The starting design was an 86-residue helical minibinder directed against a type II toxin-antitoxin system RelE/ParE family toxin from Pasteurellaceae. No binding was measured; all structures and outcomes described here were computed.

Target sequence: MRIFKTKAFNKFAQKNHILDSELLEAVVRAEQGLIDTDLGGAIIKQRIAREGQGRSGGFRSFIFYRINENSYFVAGISKNARNNISAQELAALKKLAKAYAALTPQQIELQIQNRLFIEVLPEGKHE

Starting binder sequence: MNIEEFDELMDRLMEKNDDDYFLLFLMLELMLRYAVNGNKESYEKAKAKFIEYIKSGDVDFDDEDIDRLLEFIEELVERIIKAQKR

Backbone model:
Amino acid sequence: MRIFKTKAFNKFAQKNHILDSELLEAVVRAEQGLIDTDLGGAIIKQRIAREGQGRSGGFRSFIFYRINENSYFVAGISKNARNNISAQELAALKKLAKAYAALTPQQIELQIQNRLFIEVLPEGKHE
Amino acid sequence: MNIEEFDELMDRLMEKNDDDYFLLFLMLELMLRYAVNGNKESYEKAKAKFIEYIKSGDVDFDDEDIDRLLEFIEELVERIIKAQKR
């Protein structure tokens, strides 16, 4: 399974100093069946566990989980700013998830080439 | 316009709007995905809603930057669609 950030999510992660390793951990939990909130339509909401701070996180990520064997971090919120998203925002996420399901592998590759999708890769460590 | 200028515009949006940029960026993403999917009708509808939202006064963004952002999106969409026709 390949994992991506959208450009907008990448800016959210950069602003908040969220590491790719912390994003990978959130997906690993989902793969183990530990999903914080299932919003339907292949959309999940996962806490981001901060390295060095245990499992408590001040951030939530919205993920298009396992759409055609890909997962996408598309939006995030800081718990300090708000606890959840609006009905309008959820409706937009649901429309987006459907549009993502229609993307071909060629179209996905073009998004990477145009820096609209950024792939999340493990740190270069082979144990 | 290039992707680095798009990044700078997005940074200014986030700086000026704090946590209010969430819906704005979802709308931008919808426009891009509809364009990529070749769904011109949905793209035009999403663009119209984006313009309506950005002009509503709920978004703190300069009119000049709004015009530049819209121009860049159209250029980006055009570039992506052309690349898909190979």

The binder's first helix lay against the target's Lys7, Ala8, Lys11 and Lys15. Its second helix ran along the target helix spanning Gln88 to Tyr100 and reached the strand around Ala75, while its fourth met Gln107, Leu110 and Leu116. Each trial mutated the current lead, initially this design. Throughout, mutated residues belong to the binder and the residues they touch belong to the target.

## Trial 1: positions 29 and 30

The first trial changed glutamate 29 to histidine and leucine 30 to methionine. Glu29 had rested on Thr6 and Leu96 and hydrogen-bonded to Tyr100, while Leu30 lay against Ala92, Lys95 and Leu96. The sequence containing both mutations was predicted to bind far more loosely. The binder could not be placed reliably on the target, so contacts offered no explanation.

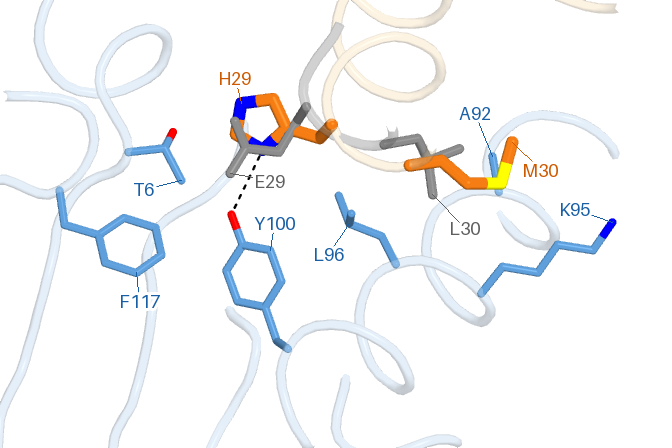
Glutamate 29 to histidine and leucine 30 to methionine near the target's Leu96 and Tyr100, with old side chains gray, new ones orange and target residues blue. The close-ups each come from a single predicted structure, whose polar contacts are dashed; the description keeps to bonds found in a majority of the models.

## Trial 2: positions 3 and 29

Isoleucine 3 to glutamate replaced a residue touching Lys7 and Arg115, and glutamate 29 to aspartate shortened the partner of Tyr100. The pair left the design a stronger predicted binder, and it became the current lead. Glu3 formed salt bridges with Lys7 and Arg115, although the binder's Glu4 lost its own to Arg115. Asp29 kept the hydrogen bond and packed against Leu96 and Tyr100. Either the added charge pairing or the shorter acid may have helped.

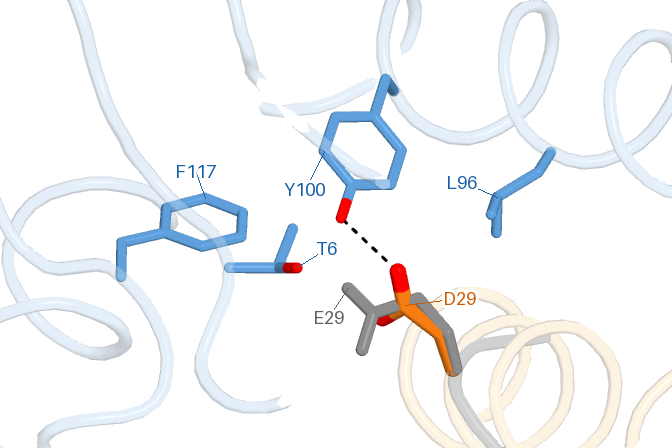
Glutamate 29 to aspartate beside the target's Thr6, Leu96, Tyr100 and Phe117.

## Trial 3: positions 7 and 23

Aspartate 7 to glutamine was combined with leucine 23 to lysine. Asp7 had formed salt bridges with Lys7 and Lys11, and Leu23 had covered Gln88 and Glu89. With these in place, predicted binding fell. Gln7 offered only a hydrogen bond to Lys11, and Lys23 touched only Glu89. Removing a negative charge beside these lysines was a plausible cost, as was the reduced packing.

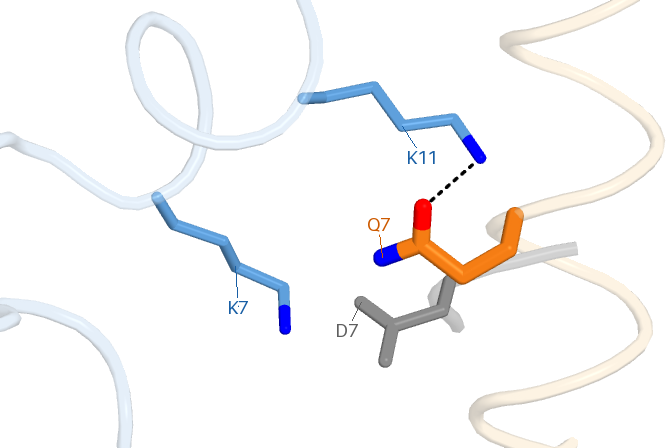
Aspartate 7 to glutamine beside the target's Lys7 and Lys11.

## Trial 4: positions 26 and 29

The binder was altered by leucine 26 to asparagine and aspartate 29 to tryptophan. Leu26 had sat against Glu89, Ala92, Leu93 and Leu96, with Asp29 bonded to Tyr100 nearby. The modelled grip was thereby greatly loosened, and no dependable binding arrangement emerged. A polar amide may have suited the hydrophobic patch poorly, and tryptophan may have been too large to replace the acid.

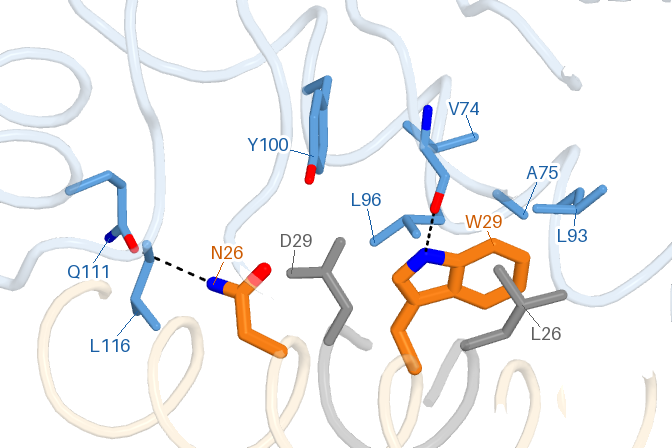
Leucine 26 to asparagine and aspartate 29 to tryptophan near the target's Leu93, Leu96 and Tyr100.

## Trial 5: positions 10 and 25

Methionine 10 to tyrosine and phenylalanine 25 to leucine changed residues that both touched Ala8, with Met10 also reaching Lys7 and Lys11. With them in place, computed binding was weaker than for the current lead. Both replacements kept the same partners, but the binder's Phe22, Leu26 and Arg33 lost contact with Arg82, Glu89 and Gln111, respectively. The second helix may have settled less snugly.

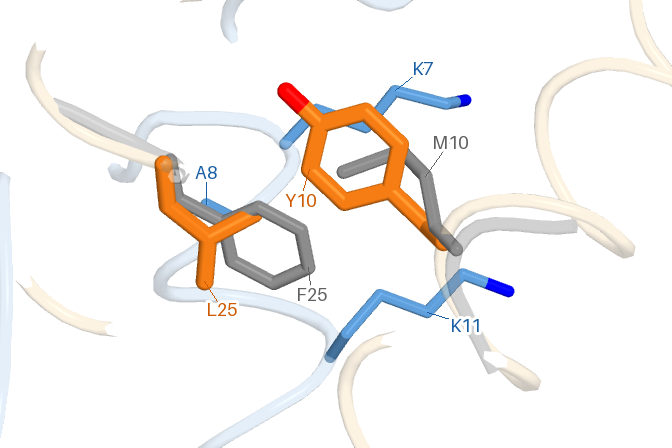
Methionine 10 to tyrosine and phenylalanine 25 to leucine beside the target's Lys7, Ala8 and Lys11.

## Trial 6: positions 49 and 80

This trial introduced lysine 49 to tyrosine and isoleucine 80 to phenylalanine. Lys49 had been near the similarly charged Lys95, and Ile80 had only grazed Leu110, Gln111, Asn114 and Leu116. The mutations made essentially no difference to predicted binding and were not kept. Tyr49 brushed Gln88 and Phe80 packed against Gln111, suggesting that these peripheral positions had little influence.

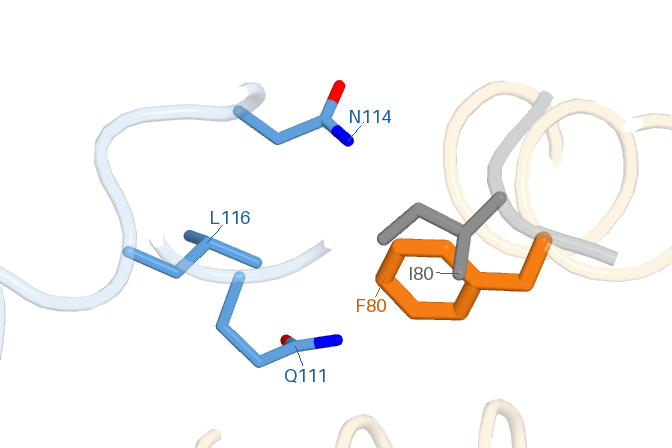
Isoleucine 80 to phenylalanine near the target's Gln111, Asn114 and Leu116.

## Trial 7: positions 11, 34 and 83

The mutations were aspartate 11 to asparagine, tyrosine 34 to valine and alanine 83 to glycine. Asp11 had paired with Lys11, Tyr34 had skimmed Lys95, and Ala83 had rested on Leu110. The resulting sequence was expected to bind much more loosely. Asn11 and Gly83 made only glancing contacts, and Val34 made no lasting ones. The lost salt bridge probably contributed, and glycine may also have destabilized the fourth helix.

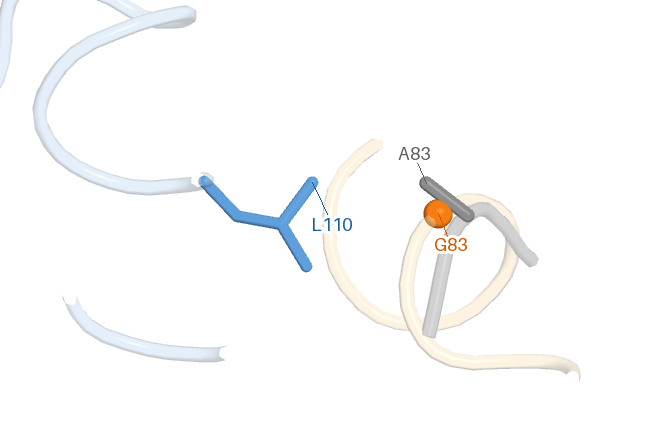
Alanine 83 to glycine beside the target's Leu110.

## Trial 8: positions 18 and 19

Aspartate 18 to glutamate and aspartate 19 to glutamate lengthened neighboring acids in the loop after the first helix. Asp18 had no regular partner, and Asp19 lay just within reach of Ala81 and Arg82. The changes left a stronger binder in the prediction, which became the current lead. Glu18 remained free, while the backbone of Glu19 hydrogen-bonded to Arg82. The benefit may therefore have come from how the loop sat.

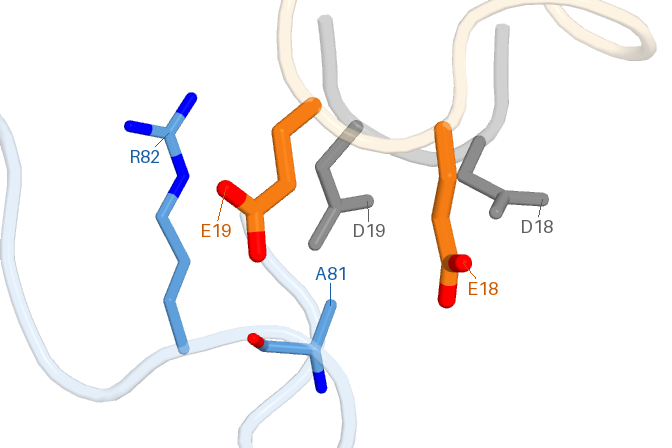
Aspartate 18 to glutamate and aspartate 19 to glutamate near the target's Ala81 and Arg82.

## Trial 9: positions 18, 26 and 76

Glutamate 18 to aspartate accompanied leucine 26 to isoleucine and leucine 76 to methionine. Glu18 had lacked a partner, Leu26 had touched Ala92 and Leu93, and Leu76 had touched Leu116. With all three in place, modelled binding declined. Ile26 and Met76 kept those partners, Ile26 added Leu96, and the binder's Glu19 gained contacts, although its Leu32 left Leu116. These shifts did not clearly explain the decline.

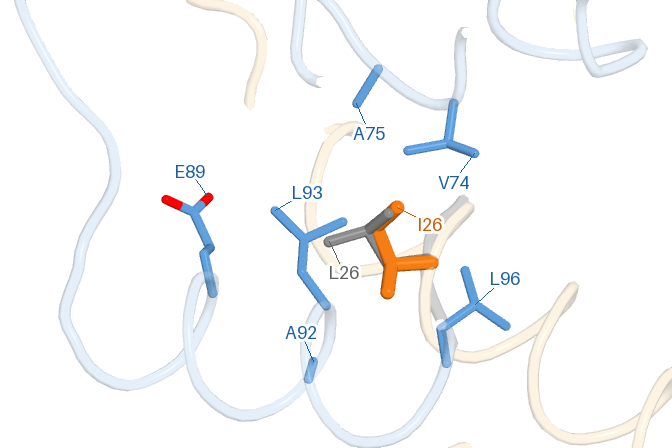
Leucine 26 to isoleucine among the target's Ala92, Leu93 and Leu96.

## Trial 10: positions 6, 26 and 30

The binder received phenylalanine 6 to leucine, leucine 26 to phenylalanine and leucine 30 to glutamate. The old residues had touched Lys7, the Ala92 and Leu93 patch, and the Lys95 and Leu96 patch, respectively. Its predicted hold loosened sharply. Leu6 and Phe26 retained their partners, and Phe26 also reached Ala75, but Glu30 made no stable contact. Despite the nearby Lys95, a charge probably could not replace hydrophobic cover over Leu96.

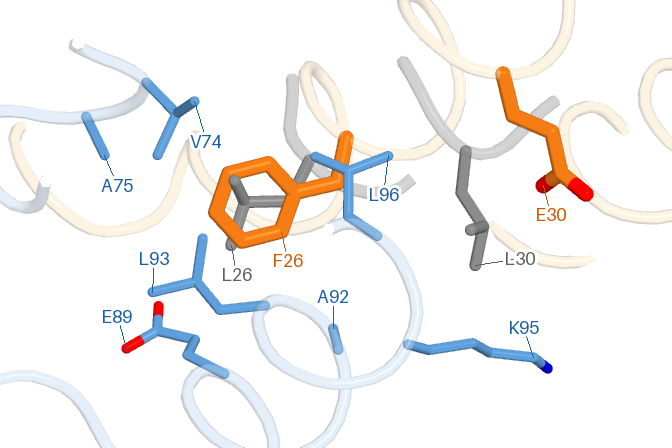
Leucine 26 to phenylalanine and leucine 30 to glutamate near the target's Ala92, Leu93, Lys95 and Leu96.

## Trial 11: positions 33 and 84

Arginine 33 to methionine was paired with glutamine 84 to glycine. Arg33 had stretched across Leu96, Ala99, Tyr100 and Phe117 and hydrogen-bonded to Gln111, while Gln84 touched Leu110. With this pair, expected binding was weaker than for the current lead. Met33 preserved much of the packing and reached Leu103, but lost Phe117 and the hydrogen bond, and Gly84 lost contact. Arginine's combination of a long stem and a polar tip may have mattered.

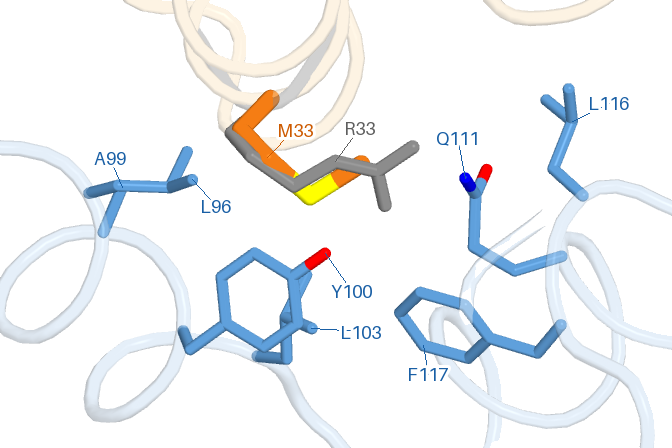
Arginine 33 to methionine among the target's Tyr100, Leu103, Gln111 and Phe117.

## Trial 12: positions 26, 30 and 33

This trial combined leucine 26 to isoleucine, leucine 30 to isoleucine and arginine 33 to tryptophan, along the face that met Ala92 through Tyr100 and Gln111. Together they made the design bind far worse in the model. Both isoleucines kept the leucines' partners. Trp33 hydrogen-bonded to the backbone of Ala99 but lost Leu96, Gln111 and Phe117, and the binder's Asp7 lost its salt bridge to Lys11. The bulkier or differently branched side chains may have shifted the binder's seating.

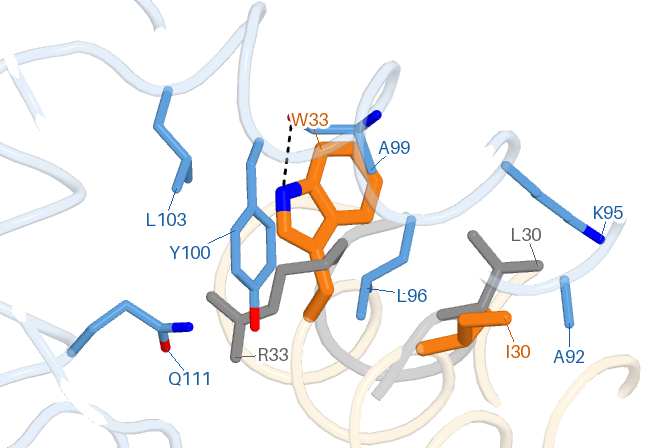
Arginine 33 to tryptophan and leucine 30 to isoleucine near the target's Leu96, Ala99 and Tyr100.

## Trial 13: positions 23, 30 and 33

Leucine 23 to lysine, leucine 30 to tyrosine and arginine 33 to glutamine replaced residues spanning Gln88 to Tyr100, with Arg33 also reaching Gln111 and Phe117. This sequence was predicted to bind less tightly. Lys23 again lost Gln88, while Tyr30 stayed on Lys95 and Leu96. Gln33 kept the hydrogen bond to Gln111 but missed Leu96 and Phe117, hinting that reach mattered as well as polarity.

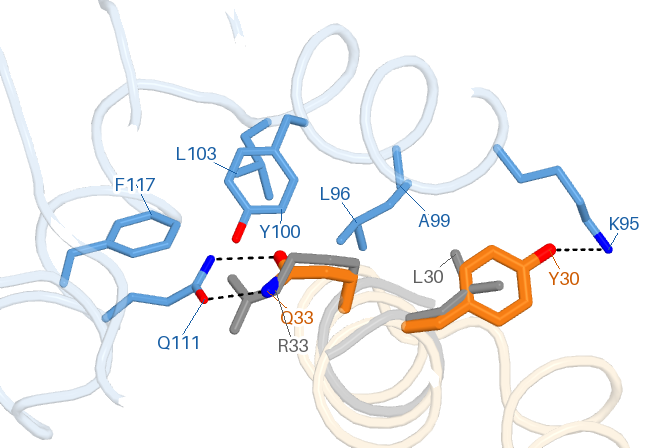
Arginine 33 to glutamine and leucine 30 to tyrosine near the target's Lys95, Leu96, Tyr100 and Gln111.

## Trial 14: positions 3, 22 and 48

The mutations were glutamate 3 to phenylalanine, phenylalanine 22 to leucine and alanine 48 to lysine. Glu3 had paired with Arg115, and Ala48 had no partner. Phe22 had lain among Phe62, Ala75, Gly76, Ile77, Arg82, Ile85 and Glu89. The set left a stronger predicted binder, which became the current lead. Phe3 packed against Asn114 and Arg115, Leu22 touched only Ala75 and Glu89, and Lys48 remained free. The new aromatic packing or a less crowded position 22 may have helped, but neither was tested alone.

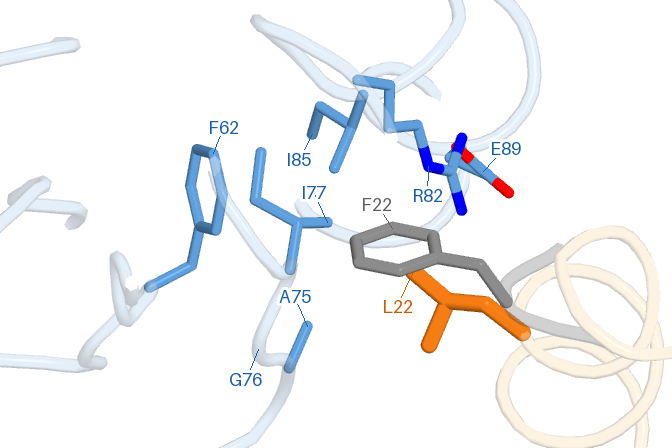
Phenylalanine 22 to leucine among the target's Phe62, Ala75, Ile77 and Glu89.

## Trial 15: positions 14 and 52

Methionine 14 to alanine shortened a residue lying against Lys11 and Lys15, while glutamate 52 to asparagine changed one outside the interface. With both in place, computed binding fell steeply. Neither new residue held on to the target, and the binder's Met10 lost Lys7. The likelier cause was the removal of methionine, whose flexible side chain can pack along the hydrocarbon stems of lysines.

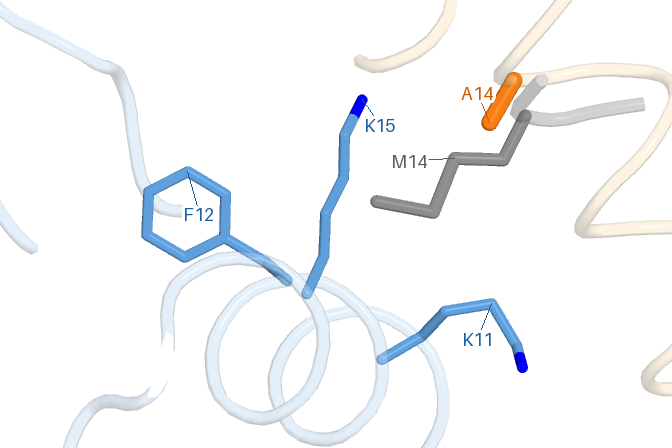
Methionine 14 to alanine near the target's Lys11, Phe12 and Lys15.

## Trial 16: positions 23 and 33

The binder was changed by leucine 23 to lysine and arginine 33 to methionine. Leu23 had covered Gln88 and Glu89, and Arg33 had packed against Ala99, Tyr100 and Phe117 while bonding to Gln111. Its predicted grip became much looser. Lys23 scarcely reached Glu89 despite their opposite charges, and Met33 again lacked Phe117 and the hydrogen bond. Weakening both sites on the same helix may have compounded the cost.

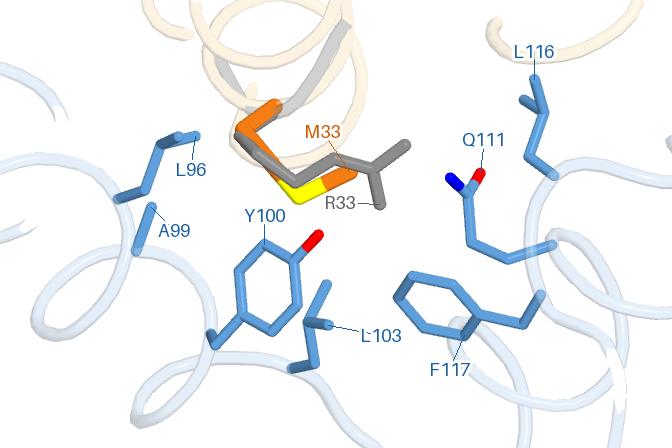
Arginine 33 to methionine beside the target's Ala99, Tyr100, Gln111 and Phe117.

## Trial 17: positions 14 and 84

Methionine 14 to alanine was combined with glutamine 84 to glycine. Met14 had lain against Lys11 and Lys15, and Gln84 had hydrogen-bonded to Gln107. With these mutations, modelled binding was far weaker than for the current lead. Both positions lost contact, and the binder's Phe3, Met10 and Arg79 parted from Arg115, Lys11 and Asn114, respectively. A second large drop involving Ala14 strengthened the case for methionine there, although Gly84 may have contributed.

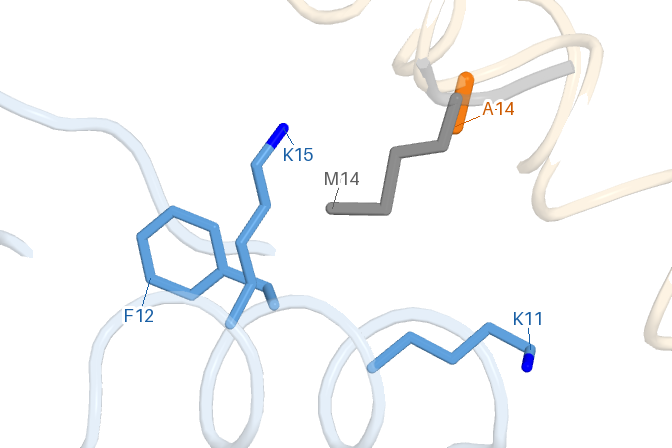
Methionine 14 to alanine beside the target's Lys11, Phe12 and Lys15.

## The final design

The best design was the lead from trial 14, which had a confidently modelled interface and was predicted to bind far better than the start. It differed by carrying Phe3, Glu18, Glu19, Leu22, Asp29 and Lys48.

Final binder sequence: MNFEEFDELMDRLMEKNEEDYLLLFLMLDLMLRYAVNGNKESYEKAKKKFIEYIKSGDVDFDDEDIDRLLEFIEELVERIIKAQKR

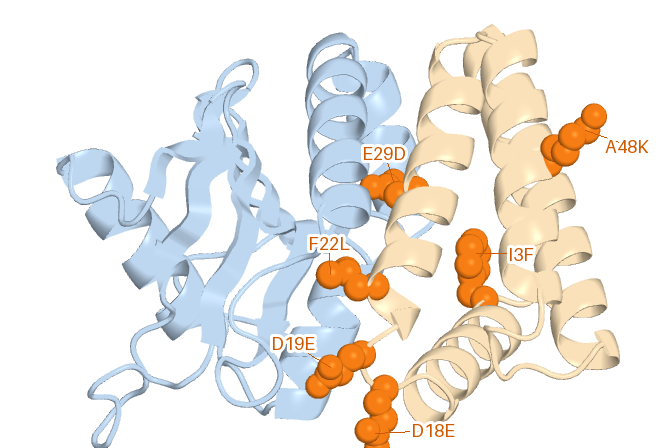
The final complex, with the target pale blue, the binder pale orange and side chains that differ from the start shown as orange spheres.

Because mutations were always made in groups, preferences at single positions remained inferences. On the binder's second helix, the predictions favored leucines at 23, 26 and 30 against the target's Gln88 to Leu96, a short acid at 29 to bond with Tyr100, and arginine at 33 to reach both Gln111 and Phe117. On the first helix, they favored aspartates at 7 and 11 opposite the target's Lys7 and Lys11, with methionines at 10 and 14 packed along its lysines. The best combination also placed an aromatic residue at 3 beside Arg115, glutamates in the loop near Arg82, and leucine at 22, where a wider spread of contacts was not required.

The predictions argued against neutralizing the acids at 7 and 11, shortening Met14, placing lysine at 23 or glycine at 83 or 84, and introducing a ring at 29. Every design that replaced Leu26, Leu30 or Arg33 was predicted to bind worse, even when the substitution was conservative.